Client: Which surface of the target does this antibody Fv cover?

Consultant: Mainly a helical stretch near the C-terminus of the target, an AlpA family phage regulatory protein from Enterobacterales, where glutamates lie among hydrophobic side chains. The structures are predicted, and every verdict on binding is computed from their interfaces rather than measured.

Client: The target sequence is: MKAQNHSLSALPTTGMIRPKNLALLLGISESTIWRKVKNGTLPRPIKLSERVSAFDAIEINHWLVECRGETL

The starting design is: VH: EVQLLESGGGLVQPGGSLRLSCAASGFPFYLYAMSWVRQAPGKGLEWVSTIKLFNGKPYDAESVKGRFTISRDNSKNTLYLQMNSLRAEDTAVYYCAKEMIDPERLRYTGALDPWGQGTLVTVSS VL: QSALTQPRSVSGSPGQSVTISCTGTRSDVGNLDYVSWYQQHPGKAPKVIIYDDSKRPSGVPDRFSGSKSGNTASLTISGLQAEDEADYYCSARVNREYLFGGGTKVTVL

The two are predicted to dock like this:
């Protein structure tokens, strides 16, 4: 694994991010992703089909701006 | 074009209540933090309250904490300020303002842009 | 009692430069972060002219410039024009607060 998959600047700016890929990009486990969705600290995913969910890249990128602002 | 239109100001007696609205258009409202900033007649700008994107956590200035409640309805693209237990010192023009994000990098800027034209709240006997 | 101190007023003739200081005075304010400058003409809403210490939004003339060092920020208006006569406010973020200066009236002589 490495820097590209962990870099915030490598996040897609549009489109959909599957939960596994989001976990890699954020450097956290997929179970942590779902825990954050459940407790409201991460935006809810969009169901693309009955068995496929993904995160809106636009929402994830704006959420990350809020995370950086929170450290103020 | 981004537009913010405040409404709901008026004359109210001390101890009274008033609810301000800010209708937003021209941008995806739910993706941005929103703020209320007030300006007493002839005085400077004073931050009142901020609500984070989505339906995020509100933060209030100490002077209004417990009396004012900021909220948002993302389905109506509307920001609200519920003002209770109003005092004479709350007399001001109240501005709705949008968090400015650097569009090239989605970076936090610390700035507010644009602002609405404001709505006047007068608290007087 | 503003947490950011600005001079009450400054003045200059057309074509000259004026500089407005903005200094953090609260003990919990170290170096200023995320400095913004707002211009407000009478009866109008504020308009951001500088953000992130020194950046100009699209449409703001390059005769407006911002800088920051430590707990002091500065706005310089070069090539002063009559339309620059307005009130100017600095702003910074500390913790979760937006801090505003008390405002500076710029007069064009």
């Amino acid at each position: 694994m490495k820097a590209q998959n962990h870099s915030l600047s490598a996040l897609p700016t549009t489109g959909m991010i599957r939960p596994k890929n989001l976990a890699l990009l954020l450097g956290i486990s997929e179970s942590t992703i779902w825990r954050k969705v459940k407790n409201g600290t991460l935006p809810r995913p969009i169901k693309l089909s009955e068995r496929v969910s993904a995160f809106d890249a636009i929402e994830i990128n704006h959420w990350l701006v809020e995370c950086r602002g929170e450290t103020l | 074009e981004v537009q913010l239109l405040e409404s709901g100001g008026g004359l109210v007696q001390p101890g009274g209540s008033l609810r301000l609205s800010c209708a937003a258009s021209g941008f995806p409202f739910y993706l941005y933090a929103m703020s209320w900033v007030r300006q007493a007649p002839g005085k400077g700008l004073e931050w009142v309250s901020t609500i984070k994107l989505f339906n995020g956590k509100p933060y209030d200035a100490e002077s209004v904490k417990g009396r004012f409640t900021i909220s948002r309805d993302n389905s109506k693209n509307t920001l609200y300020l519920q003002m209770n237990s109003l005092r004479a010192e709350d007399t001001a023009v109240y501005y709705c303002a949008k968090e400015m994000i650097d569009p090239e990098r989605l970076r936090y800027t610390g700035a507010l842009d644009p602002w609405g034209q404001g709505t006047l709240v007068t608290v007087s006997s | 009692q503003s947490a950011l101190t600005q001079p009450r007023s400054v003045s200059g003739s057309p074509g000259q430069s004026v500089t407005i200081s903005c200094t953090g005075t609260r003990s919990d304010v170290g170096n200023l972060d995320y400095v913004s400058w707002y211009q407000q003409h009478p009866g109008k809403a504020p308009k951001v002219i500088i953000y992130d210490d020194s950046k100009r939004p699209s449409g703001v003339p390059d005769r407006f410039s911002g800088s920051k060092s430590g707990n002091t920020a500065s706005l310089t208006i070069s090539g002063l024009q009559a339309e620059d006569e307005a009130d100017y406010y600095c702003s910074a973020r500390v913790n979760r607060e937006y801090l505003f200066g008390g405002g500076t009236k710029v007069t064009v002589l």

Consultant: Numbering is sequential along each chain. Binder residues carry HC or LC for the heavy or light chain, and unprefixed residues belong to the target.

Client: What does HC Y30P/Y108F with LC Y34A do? HC Y30 packs against and hydrogen-bonds to E59, HC Y108 rests on V65, and LC Y34 has no consistent contact.

Consultant: This variant ranks lower than the start, which remains the current lead. No reliable pose emerges. Proline cannot supply the tyrosine's hydrogen bond, which may matter, but the edits cannot be separated.

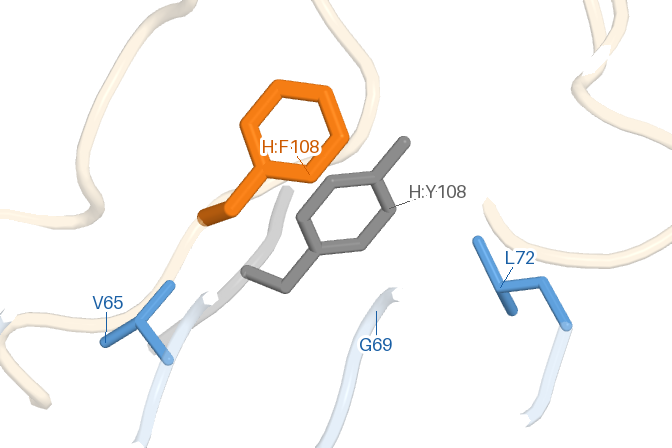
HC Y108F, laid onto the earlier pose near V65, G69 and L72, with the old side chain gray, the new one orange and target residues blue. In every panel, a dashed line is a polar contact in that particular model; the description keeps to bonds found in a majority of the models.

Client: And HC P103L with LC Y34F? Neither original residue steadily touches the target.

Consultant: The predicted effect is positive, and this becomes the current lead. HC L103 packs against H62, LC F34 still lacks a steady contact, and HC K52 gains a salt bridge to E66. Leucine's longer nonpolar reach plausibly helps, though neither edit appears alone.

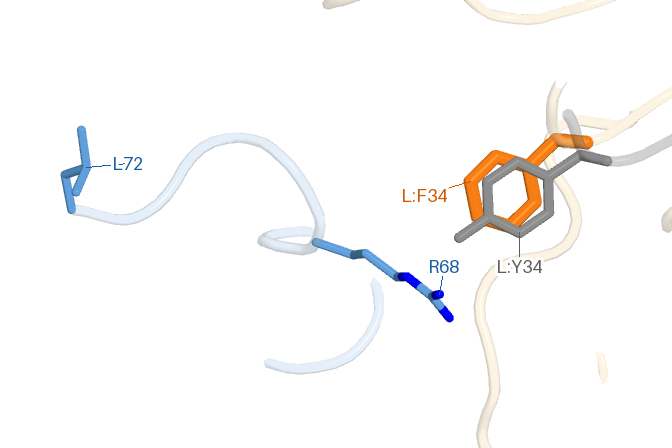
LC Y34F with target R68 and L72.

Client: How about HC A33R/Y59N/L106I? HC A33 grazes E66, HC Y59 hydrogen-bonds to E70, and HC L106 lies against N61.

Consultant: It is predicted to be tolerated, ranking about level, and is not kept. HC R33 forms a salt bridge with E66 and hydrogen-bonds to the G69 and L72 backbones. HC N59 also bonds to the L72 backbone, while HC I106 contacts N61, L64, V65 and R68. Losses elsewhere, including the HC K52 salt bridge, may offset these gains.

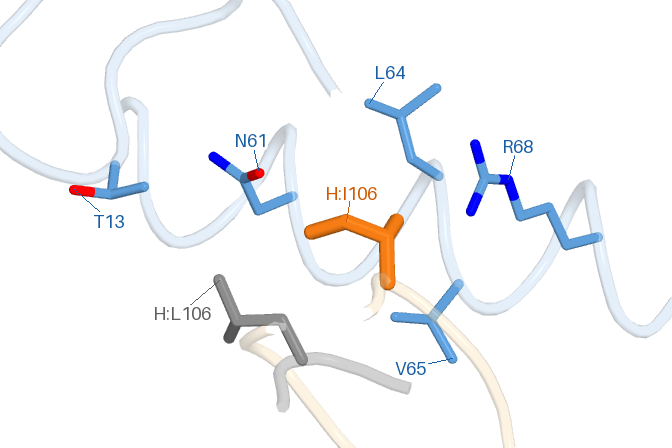
HC L106I with target N61, L64, V65 and R68.

Client: What of HC Y30F/L31N/Y59T? The tyrosines hydrogen-bond to E59 and E70 respectively, and HC L31 sits against E59 and H62.

Consultant: It is predicted to be severely damaging, with no dependable pose. Both tyrosine hydroxyls disappear and a nonpolar contact residue turns polar, so any of the three edits could contribute.

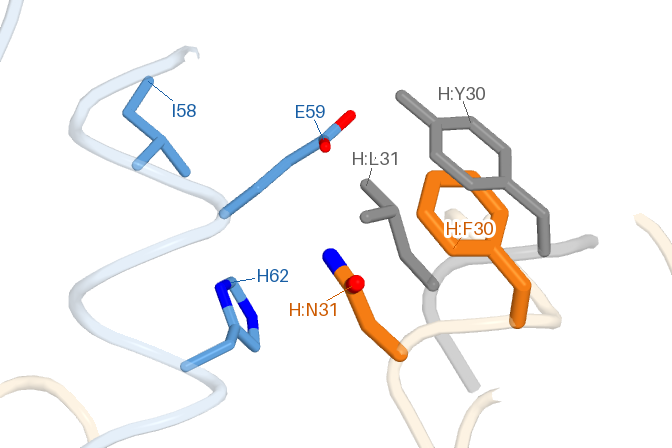
HC Y30F/L31N with target I58, E59 and H62.

Client: Take HC L31N/L53K/Y108Q. HC L31 touches E59 and H62, HC L53 touches H62 and E66, and HC Y108 now only brushes V65 and E66.

Consultant: This ranks far lower, and the binder cannot be placed with confidence. Making three largely hydrophobic side chains polar may remove useful packing. HC L31N is shared with the previous variant, which makes it a suspect without isolating it.

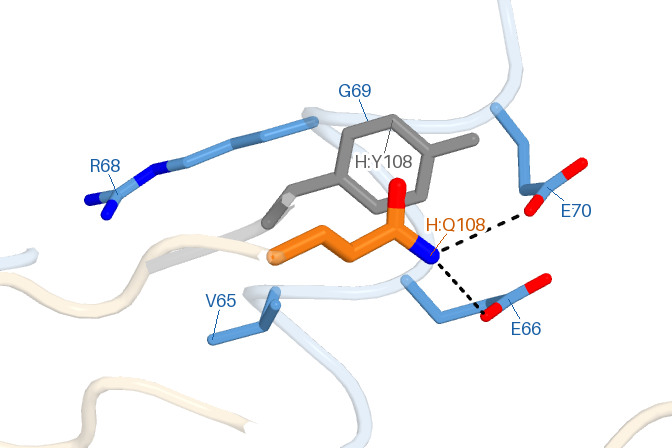
HC Y108Q with target V65, E66, R68, G69 and E70.

Client: What about HC L31F alone, at that CDR-H1 contact with E59 and H62?

Consultant: It is predicted to destabilize the complex greatly, again leaving the pose uncertain. Hydrophobicity alone seems insufficient here: a rigid aromatic ring probably fits poorly where the branched leucine sits.

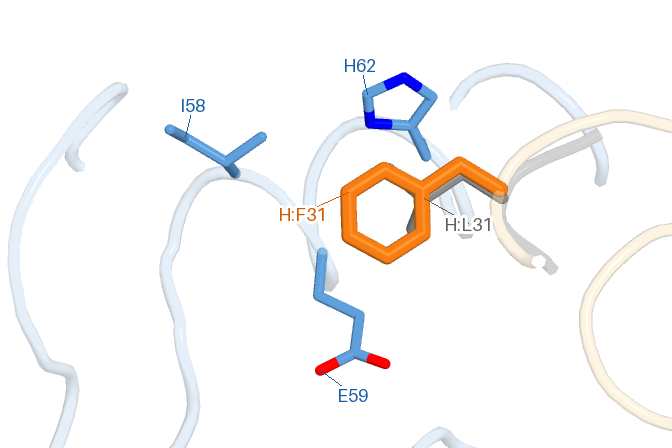
HC L31F with target I58, E59 and H62.

Client: Its neighbor HC Y32 leans on H62. How does HC Y32W fare?

Consultant: The predicted effect is negative. Tryptophan still meets H62, but the salt bridge between LC R96 and E70 is lost. The larger ring may disturb the fit at a distance; the local contact does not explain the drop.

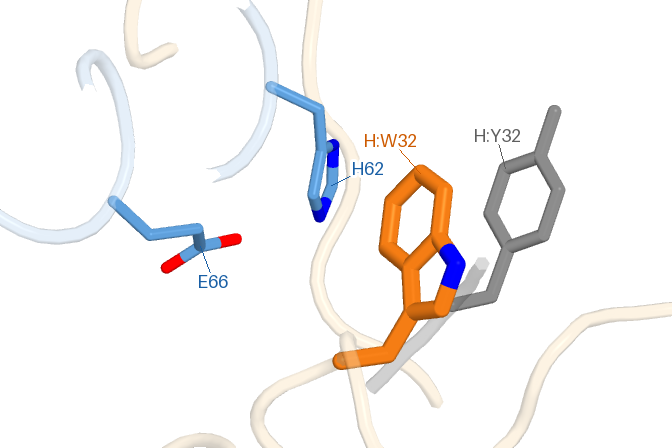
HC Y32W with target H62 and E66.

Client: And HC I101V, where the CDR-H3 isoleucine packs against V65?

Consultant: It ranks about the same, so the current lead stands. Valine keeps the V65 contact, suggesting that the extra carbon is dispensable. Elsewhere, backbone hydrogen bonds form from HC L31 to H62 and from HC L53 to E66, while E66 loses both its bridge to HC K52 and its like-charge neighbor HC E99.

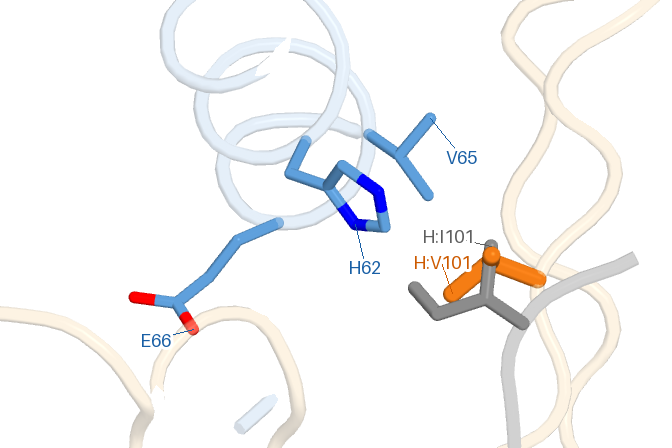
HC I101V with target H62, V65 and E66.

Client: What happens with HC F54D/R107E? HC F54 rests on P43 and E59, and HC R107 skims V65.

Consultant: The predicted effect is strongly negative, without a trustworthy pose. Two new carboxylates are likely repelled by this glutamate-rich surface, and an aromatic contact is removed too.

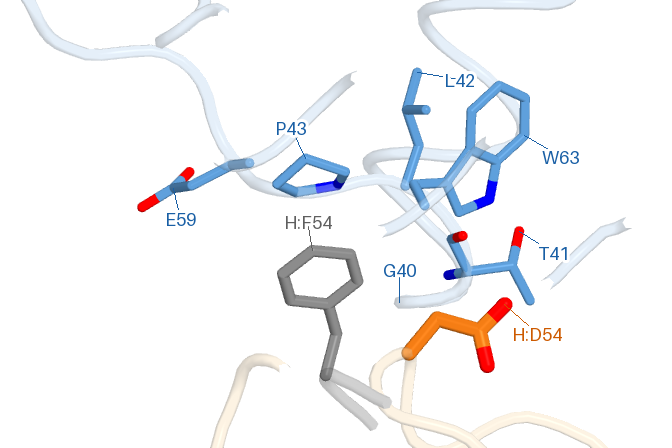
HC F54D, laid onto the earlier pose near target P43, E59 and W63.

Client: In CDR-H2, HC L53 lies against H62 and E66. What does HC L53A do?

Consultant: It is predicted to stabilize the complex and becomes the current lead. The pose shifts: HC A53 and HC F54 make backbone hydrogen bonds with E66, and HC F54 leaves E59 to pack against H62 and E66. The smaller side chain probably lets the loop settle closer. E66 again parts from HC E99 and loses the HC K52 salt bridge, but that also happens with the neutral HC I101V, so it is a weaker explanation.

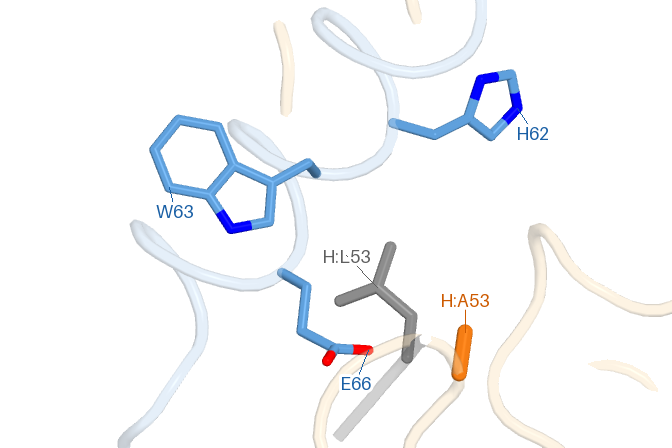
HC L53A with target H62, W63 and E66.

Client: How about HC F54I/I101M? HC F54 now touches P43, H62, W63 and E66, and HC I101 touches V65.

Consultant: That variant ranks lower. HC I54 keeps W63 and E66 and reaches T41, but loses P43 and H62. HC M101 contacts H62 and V65. Although HC K52 gains a salt bridge to E70, the ring's broad coverage may be missed; the methionine could also be responsible.

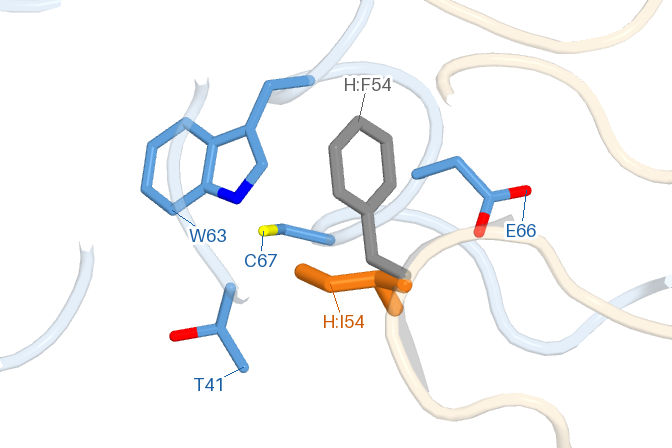
HC F54I near target T41, W63 and E66, with the old binder laid onto the new pose.

Client: And HC K52Q/I101V/Y108P? HC K52 lies against E66, and the other two against V65.

Consultant: It is predicted to be highly advantageous and takes over as the current lead. HC Q52 packs against E66 and E70 and hydrogen-bonds to E70. HC V101 keeps V65, and HC P108 covers V65 and G69. Elsewhere, HC N55 gains a hydrogen bond to E66, HC Y59 packs against E70, and HC R107 reaches L72. Glutamine's amide may suit the paired glutamates, and proline may stiffen CDR-H3 in a fitting shape. HC I101V alone is neutral on an earlier lead, which points toward the other two edits without separating them.

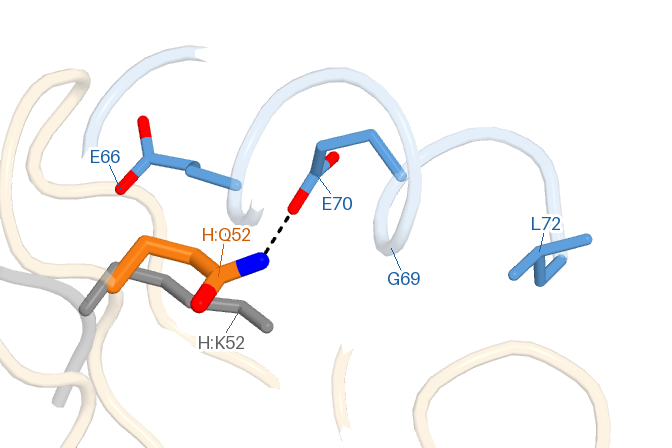
HC K52Q with target E66, G69, E70 and L72.

Client: HC R107 now lies along R68 and L72. What about HC R107W?

Consultant: It ranks far lower, and no convincing pose is found. A bulky indole may be unable to follow the path of the flexible arginine, and a positive charge is lost near an acidic surface.

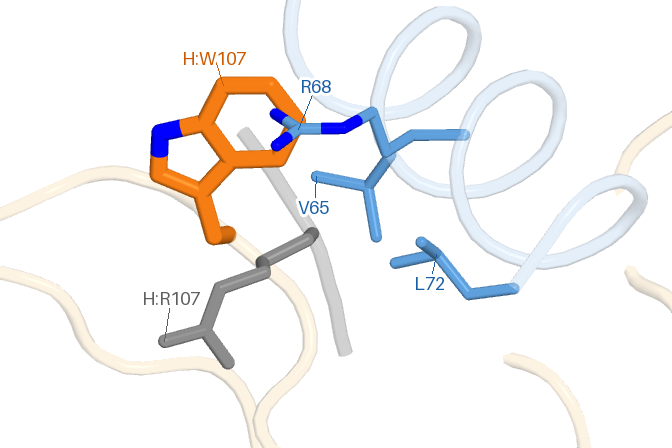
HC R107W, laid onto the earlier pose near target V65, R68 and L72.

Client: What of HC Y59L, given that the tyrosine packs against E70 and hydrogen-bonds to it?

Consultant: The edit is predicted to be very damaging. Leucine makes no lasting target contact, and the hydrogen bonds from HC N55 to E66 and from LC R93 to the G69 backbone disappear. This position seems to need a polar group that reaches the target, as asparagine does in the earlier tolerated combination.

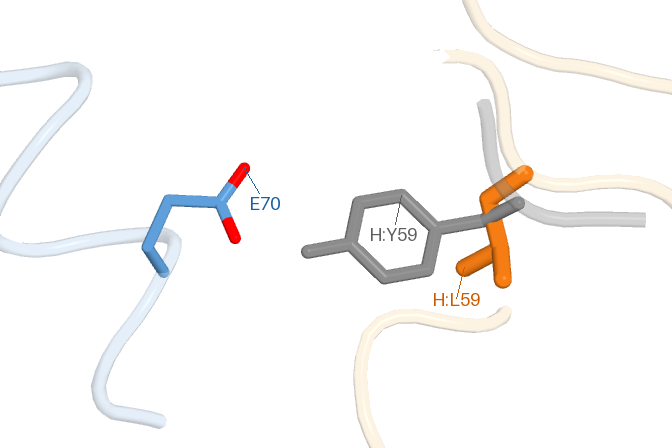
HC Y59L with target E70.

Client: How does HC L31M/L106V do? HC L31 meets E59 and H62, and HC L106 meets N61.

Consultant: The pair is predicted to destabilize the complex sharply. Both positions keep their partners. HC M31 adds a backbone hydrogen bond to H62, and HC V106 adds one to R68 and touches V65. These local contacts do not explain the result, though losing the links from HC N55 to E66 and from HC R107 to L72 may contribute.

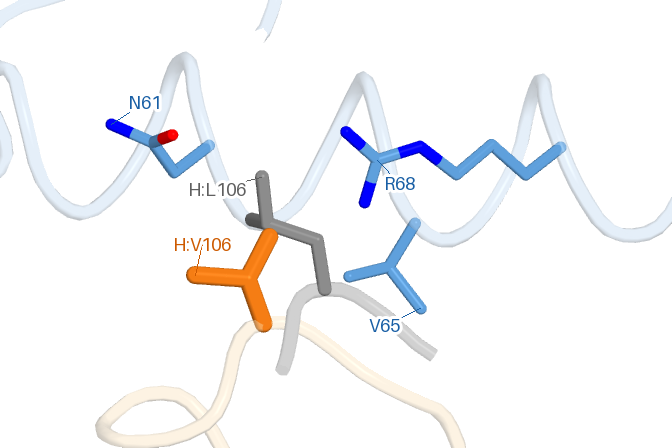
HC L106V near target N61, V65 and R68, with the old binder laid onto the new pose.

Client: And HC P108F with LC F34Y/R96N? HC P108 covers V65 and G69, LC F34 now touches L72, and LC R96 packs against E70 and hydrogen-bonds to its backbone.

Consultant: This ranks much lower. HC F108 only grazes V65 and G69, LC Y34 has no steady contact, and LC N96 just brushes G69 and E70. All three sites loosen around the target's C-terminal end, which probably explains the fall, but no single edit can be blamed.

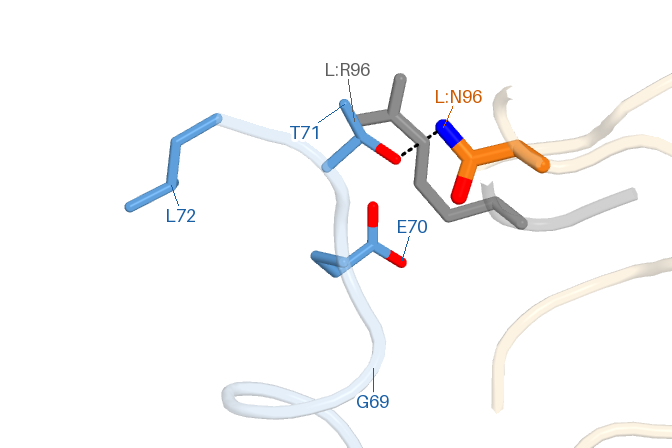
LC R96N with target G69, E70, T71 and L72.

Client: Which design is best overall?

Consultant: The one carrying HC K52Q/L53A/I101V/P103L/Y108P and LC Y34F. It ranks far higher than the start, with a confidently predicted interface. Its sequence is: VH: EVQLLESGGGLVQPGGSLRLSCAASGFPFYLYAMSWVRQAPGKGLEWVSTIQAFNGKPYDAESVKGRFTISRDNSKNTLYLQMNSLRAEDTAVYYCAKEMVDLERLRPTGALDPWGQGTLVTVSS VL: QSALTQPRSVSGSPGQSVTISCTGTRSDVGNLDFVSWYQQHPGKAPKVIIYDDSKRPSGVPDRFSGSKSGNTASLTISGLQAEDEADYYCSARVNREYLFGGGTKVTVL

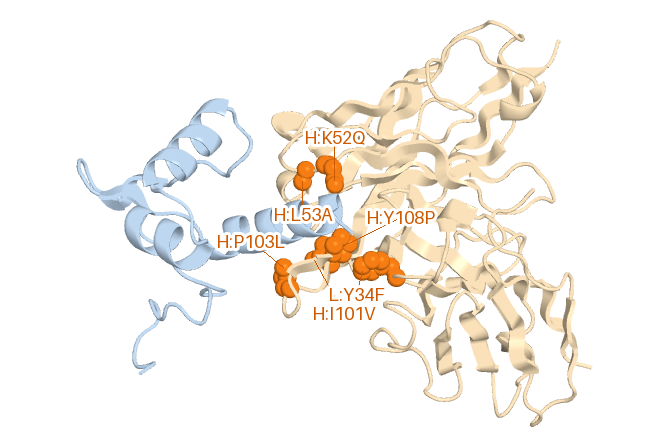
The whole final complex, with the target pale blue, the binder pale orange and side chains that differ from the start as orange spheres.

Client: So what does this target want from a binder?

Consultant: The predictions favor hydrogen-bond donors facing its glutamates: HC Y30 at E59, HC N55 at E66, and HC Q52 and HC Y59 at E70. They favor a small residue at HC 53, beside an aromatic HC F54 spanning P43, H62, W63 and E66.

Closely fitted packing supplies much of the rest, with HC L31, HC Y32 and HC L103 around H62, HC L106 on N61, and compact HC V101 and HC P108 on V65. HC R107, LC F34, LC R93 and LC R96 hold the stretch from R68 to L72. Several of these preferences rest only on modelled contacts or combined edits.

The predictions argue against larger rings at HC 31, HC 32 and HC 107, and against a nonpolar leucine at HC 59. Less directly, they disfavor replacing HC L31 with a polar residue or adding acidic side chains opposite this already acidic helix.